Interviewer: The target is a catechol 2,3-dioxygenase-like lactoylglutathione lyase family enzyme from Pseudomonadota.

Target sequence: MLKSLRFGSNDVAKSRAFYDATFAALGVGPSTAPAEYPLILYTLPGGTRFLCGPARDGEVATHANGGTVIFEAPSQEAVTSWHAAGLANGGSDEGAPEPKPQARGAFGAYLRDPDGNKIAAYHGLGMD

Starting minibinder sequence: MSFEEMKEAHIRLFMRAFRAAGADGDAEEARRRLEAVDNQDDLDQLFVEFMDRLQEAQRRAAQ

The predicted pose of the binder on its target:
Amino acid sequence: MLKSLRFGSNDVAKSRAFYDATFAALGVGPSTAPAEYPLILYTLPGGTRFLCGPARDGEVATHANGGTVIFEAPSQEAVTSWHAAGLANGGSDEGAPEPKPQARGAFGAYLRDPDGNKIAAYHGLGMD
Amino acid sequence: MSFEEMKEAHIRLFMRAFRAAGADGDAEEARRRLEAVDNQDDLDQLFVEFMDRLQEAQRRAAQ
Repeated sequence: MLKSLRFGSNDVAKSRAFYDATFAALGVGPSTAPAEYPLILYTLPGGTRFLCGPARDGEVATHANGGTVIFEAPSQEAVTSWHAAGLANGGSDEGAPEPKPQARGAFGAYLRDPDGNKIAAYHGLGMD
Repeated sequence: MSFEEMKEAHIRLFMRAFRAAGADGDAEEARRRLEAVDNQDDLDQLFVEFMDRLQEAQRRAAQ
């Protein structure tokens, strides 16, 4: 069980725009931290907390090489909307929305957030 | 932003927001516990706790 996770951000306002939009596509409410606050907070289905903000030491935040976080999407349409929302809000493409052979045909897409953190959204992952 | 700058930002946020919600006791508790934190993991845990408590205090103040 995952209780929380945190990504580094080099521009929290950009990260807020990205995650407000991409999480909205997955049915998750906007960040509950105040507007312009330098840390953003989301509560995901099941109670997991997602935080994004500056690197601990005040230096440039970096993404974990080889790290990927996968979000569950309620539908294939949500995966497609999630991906489009990310591209419109400072993310970059890491895999178009489509059935993925490596996931036994589950419908998924991949992005990098504005700081290069790799993320995915999948519908039907783990359904055999 | 450094750990100490983030800690100070949290203290300012919660002191101001709890006081605005009429929850001065919560404001003092937040200041004391946040001041005592010396690592990012505990700081994040307190942020989540006090954000939840702040939302509740704001809900109660709106009734």

Designer: All structures and outcomes here are computed rather than measured, so real binding may differ.

Interviewer: The first design combines A9→I in the binder's first helix with F47→Y in its third. What happens?

Designer: The pair is predicted to impair binding. One swap enlarges a small nonpolar side chain and the other adds a hydroxyl to an aromatic ring. Neither this design nor the starting one docks reliably, so I cannot trace the loss to a contact. The starting sequence remains the parent, the best design so far.

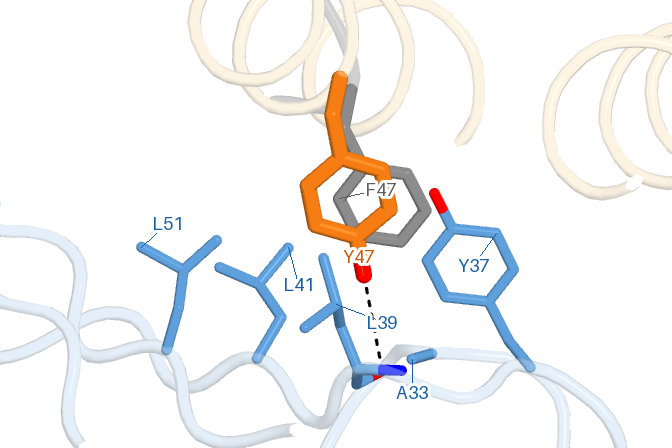
Binder swap F47→Y, with the old side chain gray, the new one orange, and target residues including Y37, L39 and L41 blue. Throughout, dashed lines are the polar contacts of just the one model drawn; the text follows the consensus of the predictions, so the two can differ.

Interviewer: What about A9→Y on its own?

Designer: Predicted affinity is lower than the parent's. A large aromatic side chain replaces a methyl group on the first helix, but the binder's placement stays uncertain, so there is no telling what the ring meets.

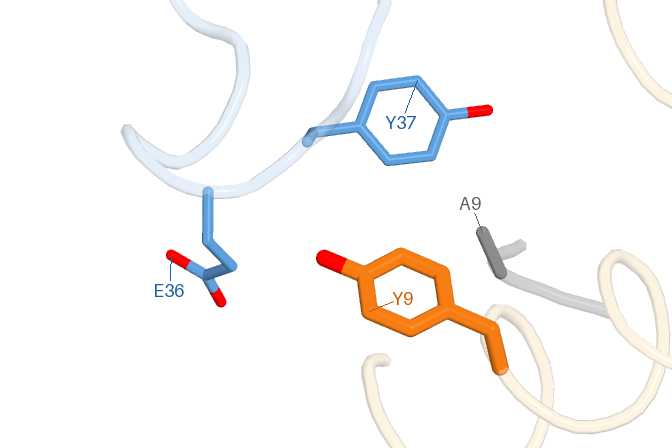
Binder swap A9→Y with target residues E36 and Y37.

Interviewer: And H10→W, one position along?

Designer: This swap is predicted to diminish binding. Tryptophan offers more hydrophobic surface than histidine, yet the binder still finds no definite position on the target, which leaves the cause open.

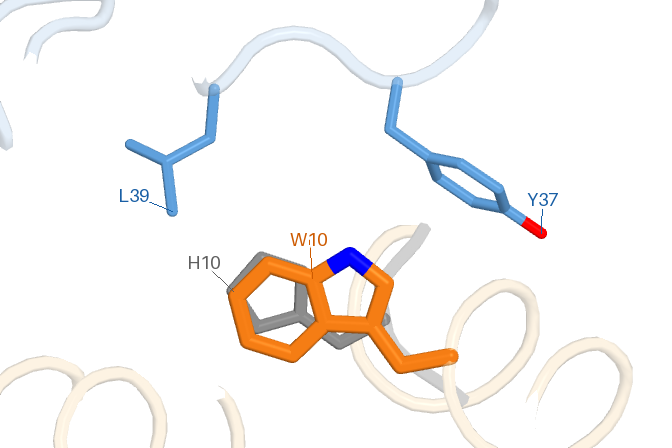
Binder swap H10→W with target residues Y37 and L39.

Interviewer: How does M6→Q fare, earlier in that helix?

Designer: The modelled interface deteriorates. Glutamine is roughly as long as methionine but ends in a polar amide. Losing nonpolar character might matter, though neither structure is dependable enough to show where.

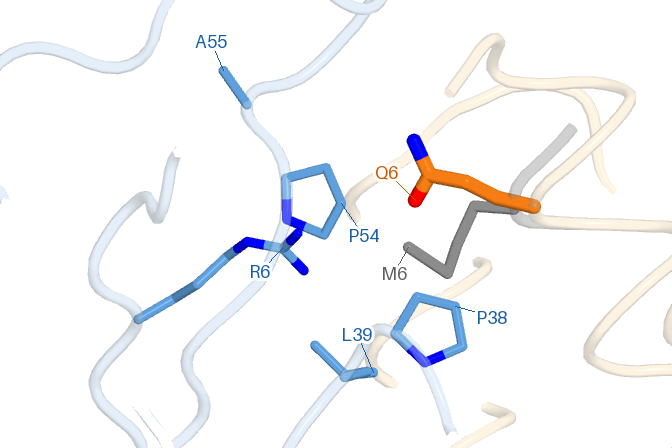
Binder swap M6→Q with target residues including P38, L39 and P54.

Interviewer: What does Q55→V do in the third helix?

Designer: Predicted affinity is about the same. Trading a flexible amide for a short, branched hydrocarbon leaves the docking unresolved, and the parent keeps Q55.

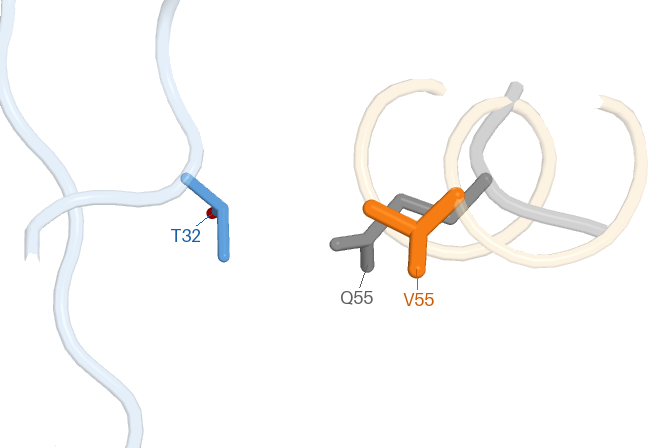
Binder swap Q55→V with target residue T32.

Interviewer: Suppose D44→H and F47→I come together on that helix.

Designer: Together they are predicted to impair binding. The binder gives up a negative charge and a phenyl ring at once. With no trustworthy placement before or after, I cannot divide the blame.

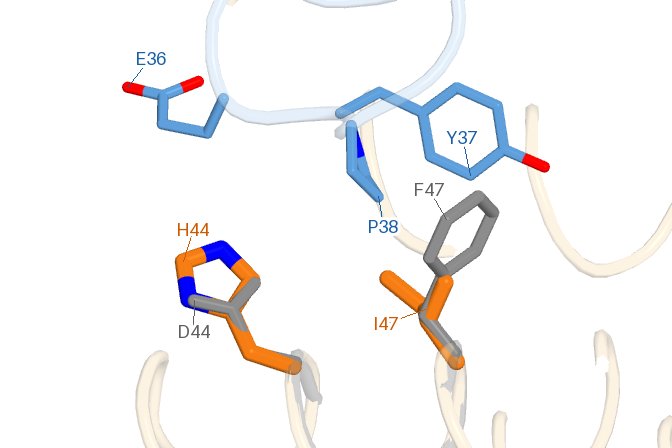
Binder swaps D44→H and F47→I with target E36, Y37 and P38, the old binder superimposed on the new pose.

Interviewer: And F47→L alone?

Designer: Predicted affinity is lower. Leucine keeps this third-helix position hydrophobic, so the ring's size or flatness may matter in this parent, but the docking is too uncertain to confirm that.

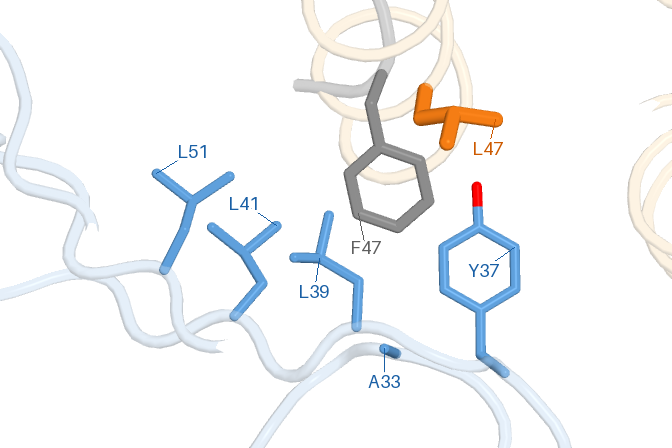
Binder swap F47→L with target residues including A33, L39 and L41.

Interviewer: What comes of A17→D in the first helix, together with N39→S in a binder loop?

Designer: The pair is predicted to boost binding, and the binder now takes a well-defined position. Its D17 lies against target Y37 and hydrogen-bonds to it, something alanine's methyl group cannot do. Binder S39 makes no lasting contact with the target. That points toward D17, although the loop swap could act indirectly and neither is tested alone. Both enter the new parent.

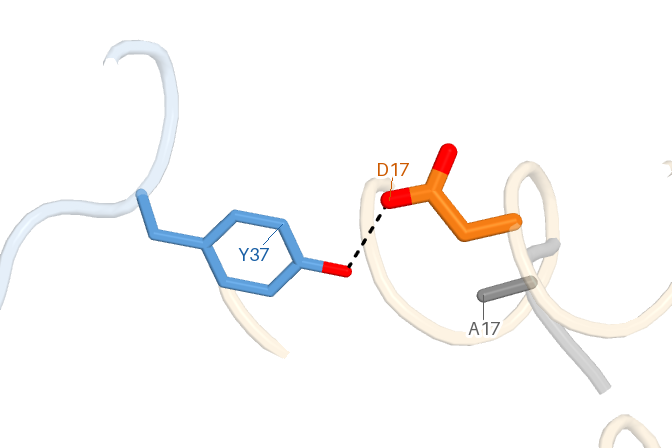
Binder swap A17→D with target residue Y37.

Interviewer: From that parent, what does V48→N do?

Designer: The modelled interface deteriorates sharply. In the parent, V48 on the third helix rests against the target's strand residues R49 and L51. With asparagine, the binder no longer has a reliable placement at all. The likely reason is that a polar amide is costly to bury against leucine and the hydrocarbon part of arginine. V48 stays.

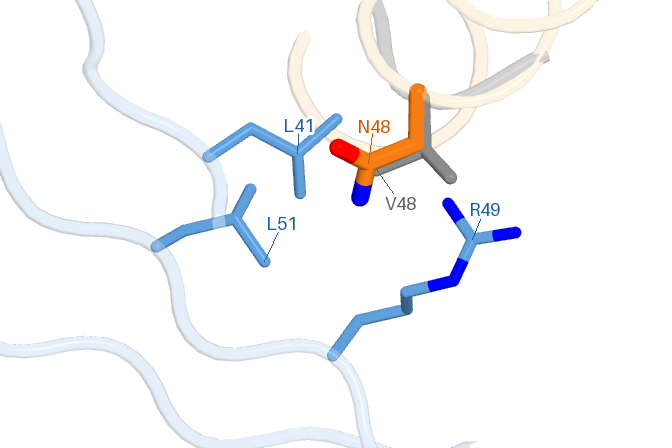
Binder swap V48→N with target L41, R49 and L51, the variant superimposed on the parent's pose.

Interviewer: What about F47→I, this time by itself?

Designer: Predicted affinity hardly moves. Binder F47 touches target A33, L39, L41 and L51, whereas isoleucine keeps only L39. Elsewhere, binder H10 gains contact with target Y37, and binder V48 with target L41, which may compensate for the smaller side chain. The parent retains F47.

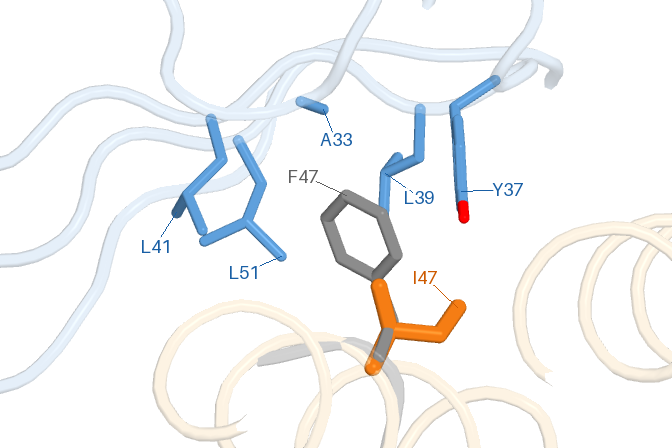
Binder swap F47→I with target residues including A33, L39, L41 and L51.

Interviewer: And M51→I, a turn further along the third helix?

Designer: This one is predicted to improve binding. Binder M51 lies against target T32, A33, P34, Y37 and L41, and isoleucine keeps all but P34. Binder V48 also picks up target L41, while binder D44 loses its salt bridge to target R56. A shorter, stiffer side chain may let the helix settle differently, but these mixed changes do not clearly explain the gain. I51 is carried forward.

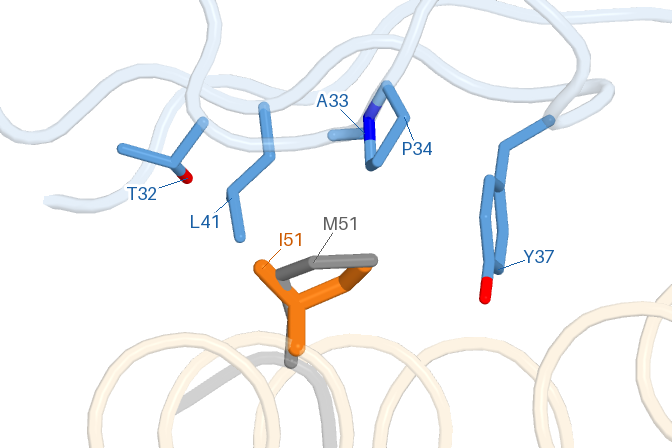
Binder swap M51→I with target residues T32, A33, P34, Y37 and L41.

Interviewer: How does R16→H fare in the first helix?

Designer: The modelled interface is about as good as before. Binder R16 forms a salt bridge with target E36, while the shorter histidine has no consistent contact. That bridge seems to contribute little, as is common when water competes for the charges. The parent is unchanged.

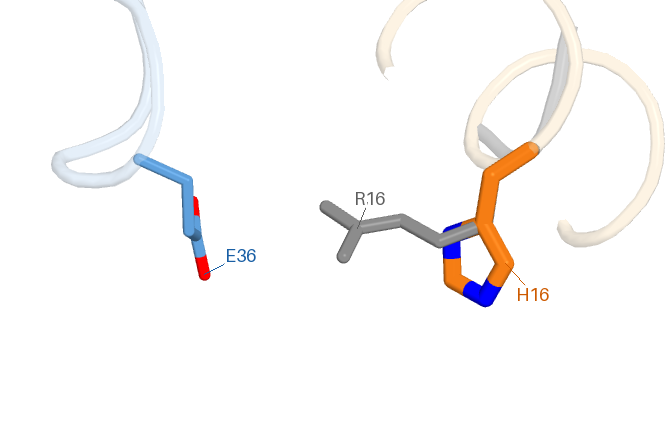
Binder swap R16→H with target residue E36.

Interviewer: What happens with L13→N in the first helix plus D41→E in the third?

Designer: Predicted affinity is higher. Binder L13 sits against target E36 and Y37, with a hydrogen bond from its backbone to Y37. Asparagine keeps both interactions with Y37 and adds a hydrogen bond to the backbone of target E36, which leucine's side chain cannot make.

Binder D41 has no stable partner on the target, but the longer glutamate reaches target R56, lying against it and forming a salt bridge. Binder A9 also gains contact with target P38. Either swap could account for the gain, and both join the parent.

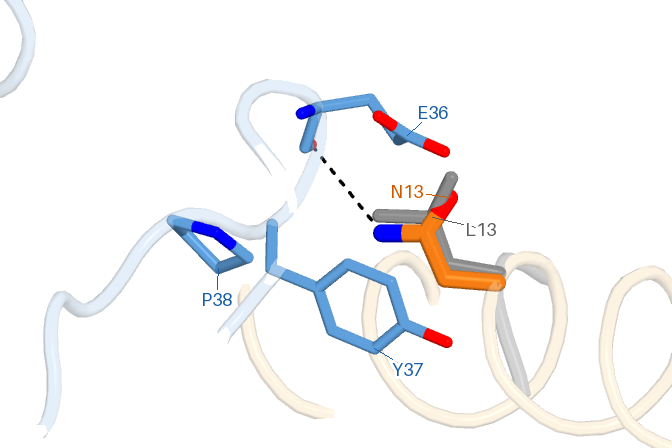
Binder swap L13→N with target residues E36, Y37 and P38.

Interviewer: What if that glutamate is then swapped, E41→W?

Designer: The swap is predicted to diminish binding. Tryptophan only grazes target S4 and R56, and the salt bridge to R56 is gone. Binder N13 also loses its hydrogen bond to the backbone of target E36. An acid appears to suit this spot beside arginine better than a bulky ring does, and E41 stays.

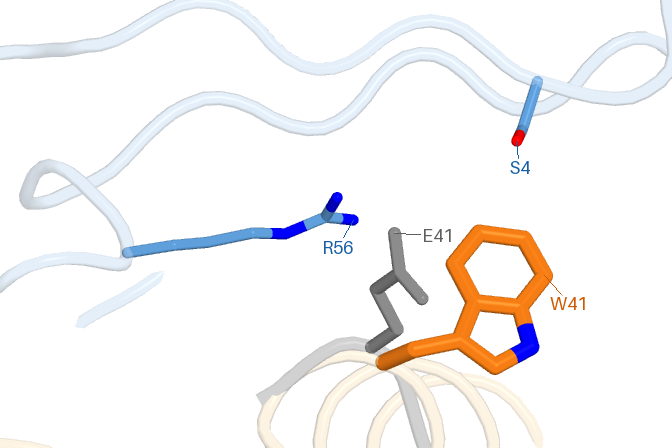
Binder swap E41→W with target residues S4 and R56.

Interviewer: And its neighbour, Q40→A?

Designer: The modelled interface improves. Both glutamine and alanine touch target R56, so the long side chain is unnecessary for that contact. Binder N13 now also rests against target E36, while binder R16 loses its salt bridge to E36 and binder D44 stops packing against target R6. Those changes give no obvious explanation. Alanine favors helices and may steady this early part of the third helix. A40 passes into the parent.

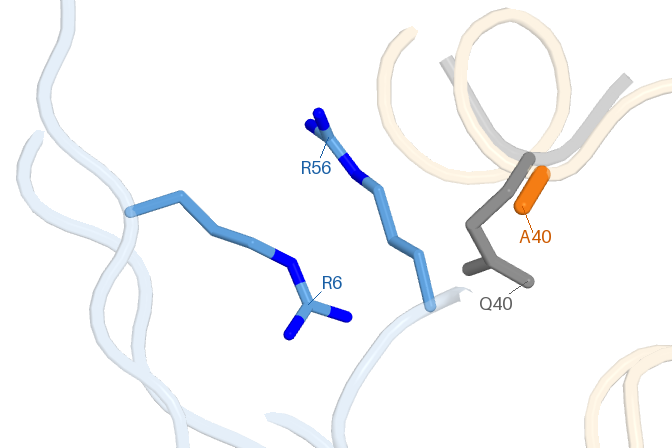
Binder swap Q40→A with target residues R6 and R56.

Interviewer: What does R16→N do in this parent?

Designer: Predicted binding is essentially unchanged. Binder R16 by now only brushes target E36 and Y37, and asparagine holds no regular contact. Binder D17 ends up near the like charge of target E36, with no evident net cost. As with histidine, position 16 seems to matter little. The parent keeps arginine.

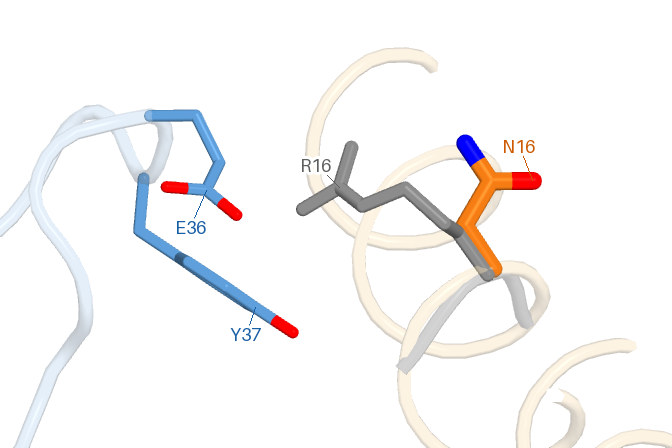
Binder swap R16→N with target residues E36 and Y37.

Interviewer: And I51→M, putting methionine back?

Designer: Predicted affinity stays about level. Methionine keeps isoleucine's contacts with target T32, A33, Y37 and L41 and regains P34. Binder F47 gains target L51, while binder V48 loses target L41. Isoleucine's earlier advantage therefore seems to depend on the surrounding sequence, with either hydrophobic residue serving here. I51 is retained.

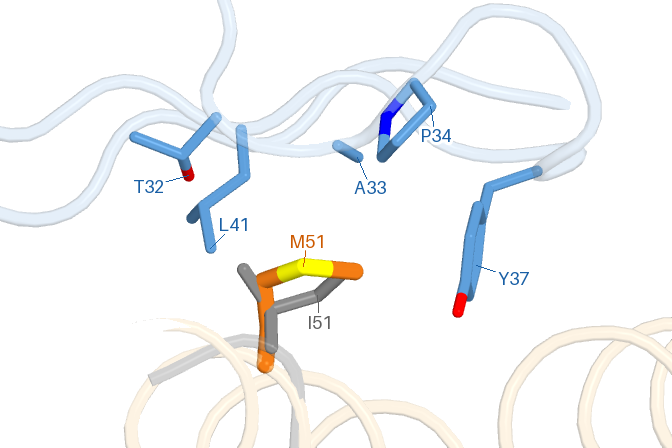
Binder swap I51→M with target residues T32, A33, P34, Y37 and L41.

Interviewer: Which design is best overall?

Designer: The one carrying L13→N, A17→D, N39→S, Q40→A, D41→E and M51→I. Its predicted affinity is far higher than the starting design's, and its interface is modelled with confidence.

Final sequence: MSFEEMKEAHIRNFMRDFRAAGADGDAEEARRRLEAVDSAEDLDQLFVEFIDRLQEAQRRAAQ

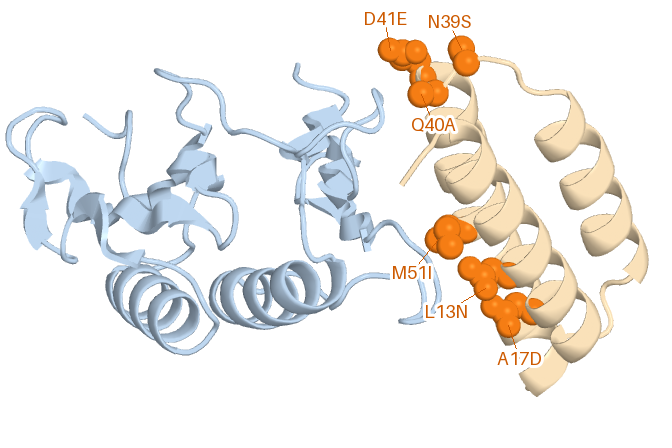
The whole final complex, with the target pale blue, the binder pale orange, and side chains that differ from the start as orange spheres.

Interviewer: So what does this target want from a binder?

Designer: The predictions favor a hydrophobic patch on the binder's third helix, where F47, V48 and I51 together cover target T32, A33, Y37, L39, L41 and L51. Position 48 appears to need a nonpolar side chain, and 51 accepts isoleucine or methionine. At 47 nothing tried beats phenylalanine, though isoleucine matches it in one parent.

Acids border that patch and face the target's arginines. In the final model, binder D44 forms salt bridges with target R6 and, once again, R56, and binder D52 pairs with target R49. Binder E41 and the small A40 lie against target R56, though E41's earlier salt bridge is no longer evident.

On the first helix, the predictions favor short hydrogen-bonding side chains: binder N13 for the backbone of target E36, and binder D17 for target Y37. Each arrives alongside another swap, so its individual worth is inferred. Binder M6, A9 and H10 cover target P38, while position 16 tolerates both replacements tried.

The predictions argue most strongly against asparagine at binder position 48, and also against tryptophan at 41. Large aromatics at 9 or 10, glutamine at 6 and leucine at 47 are disfavored too, at least in the starting sequence.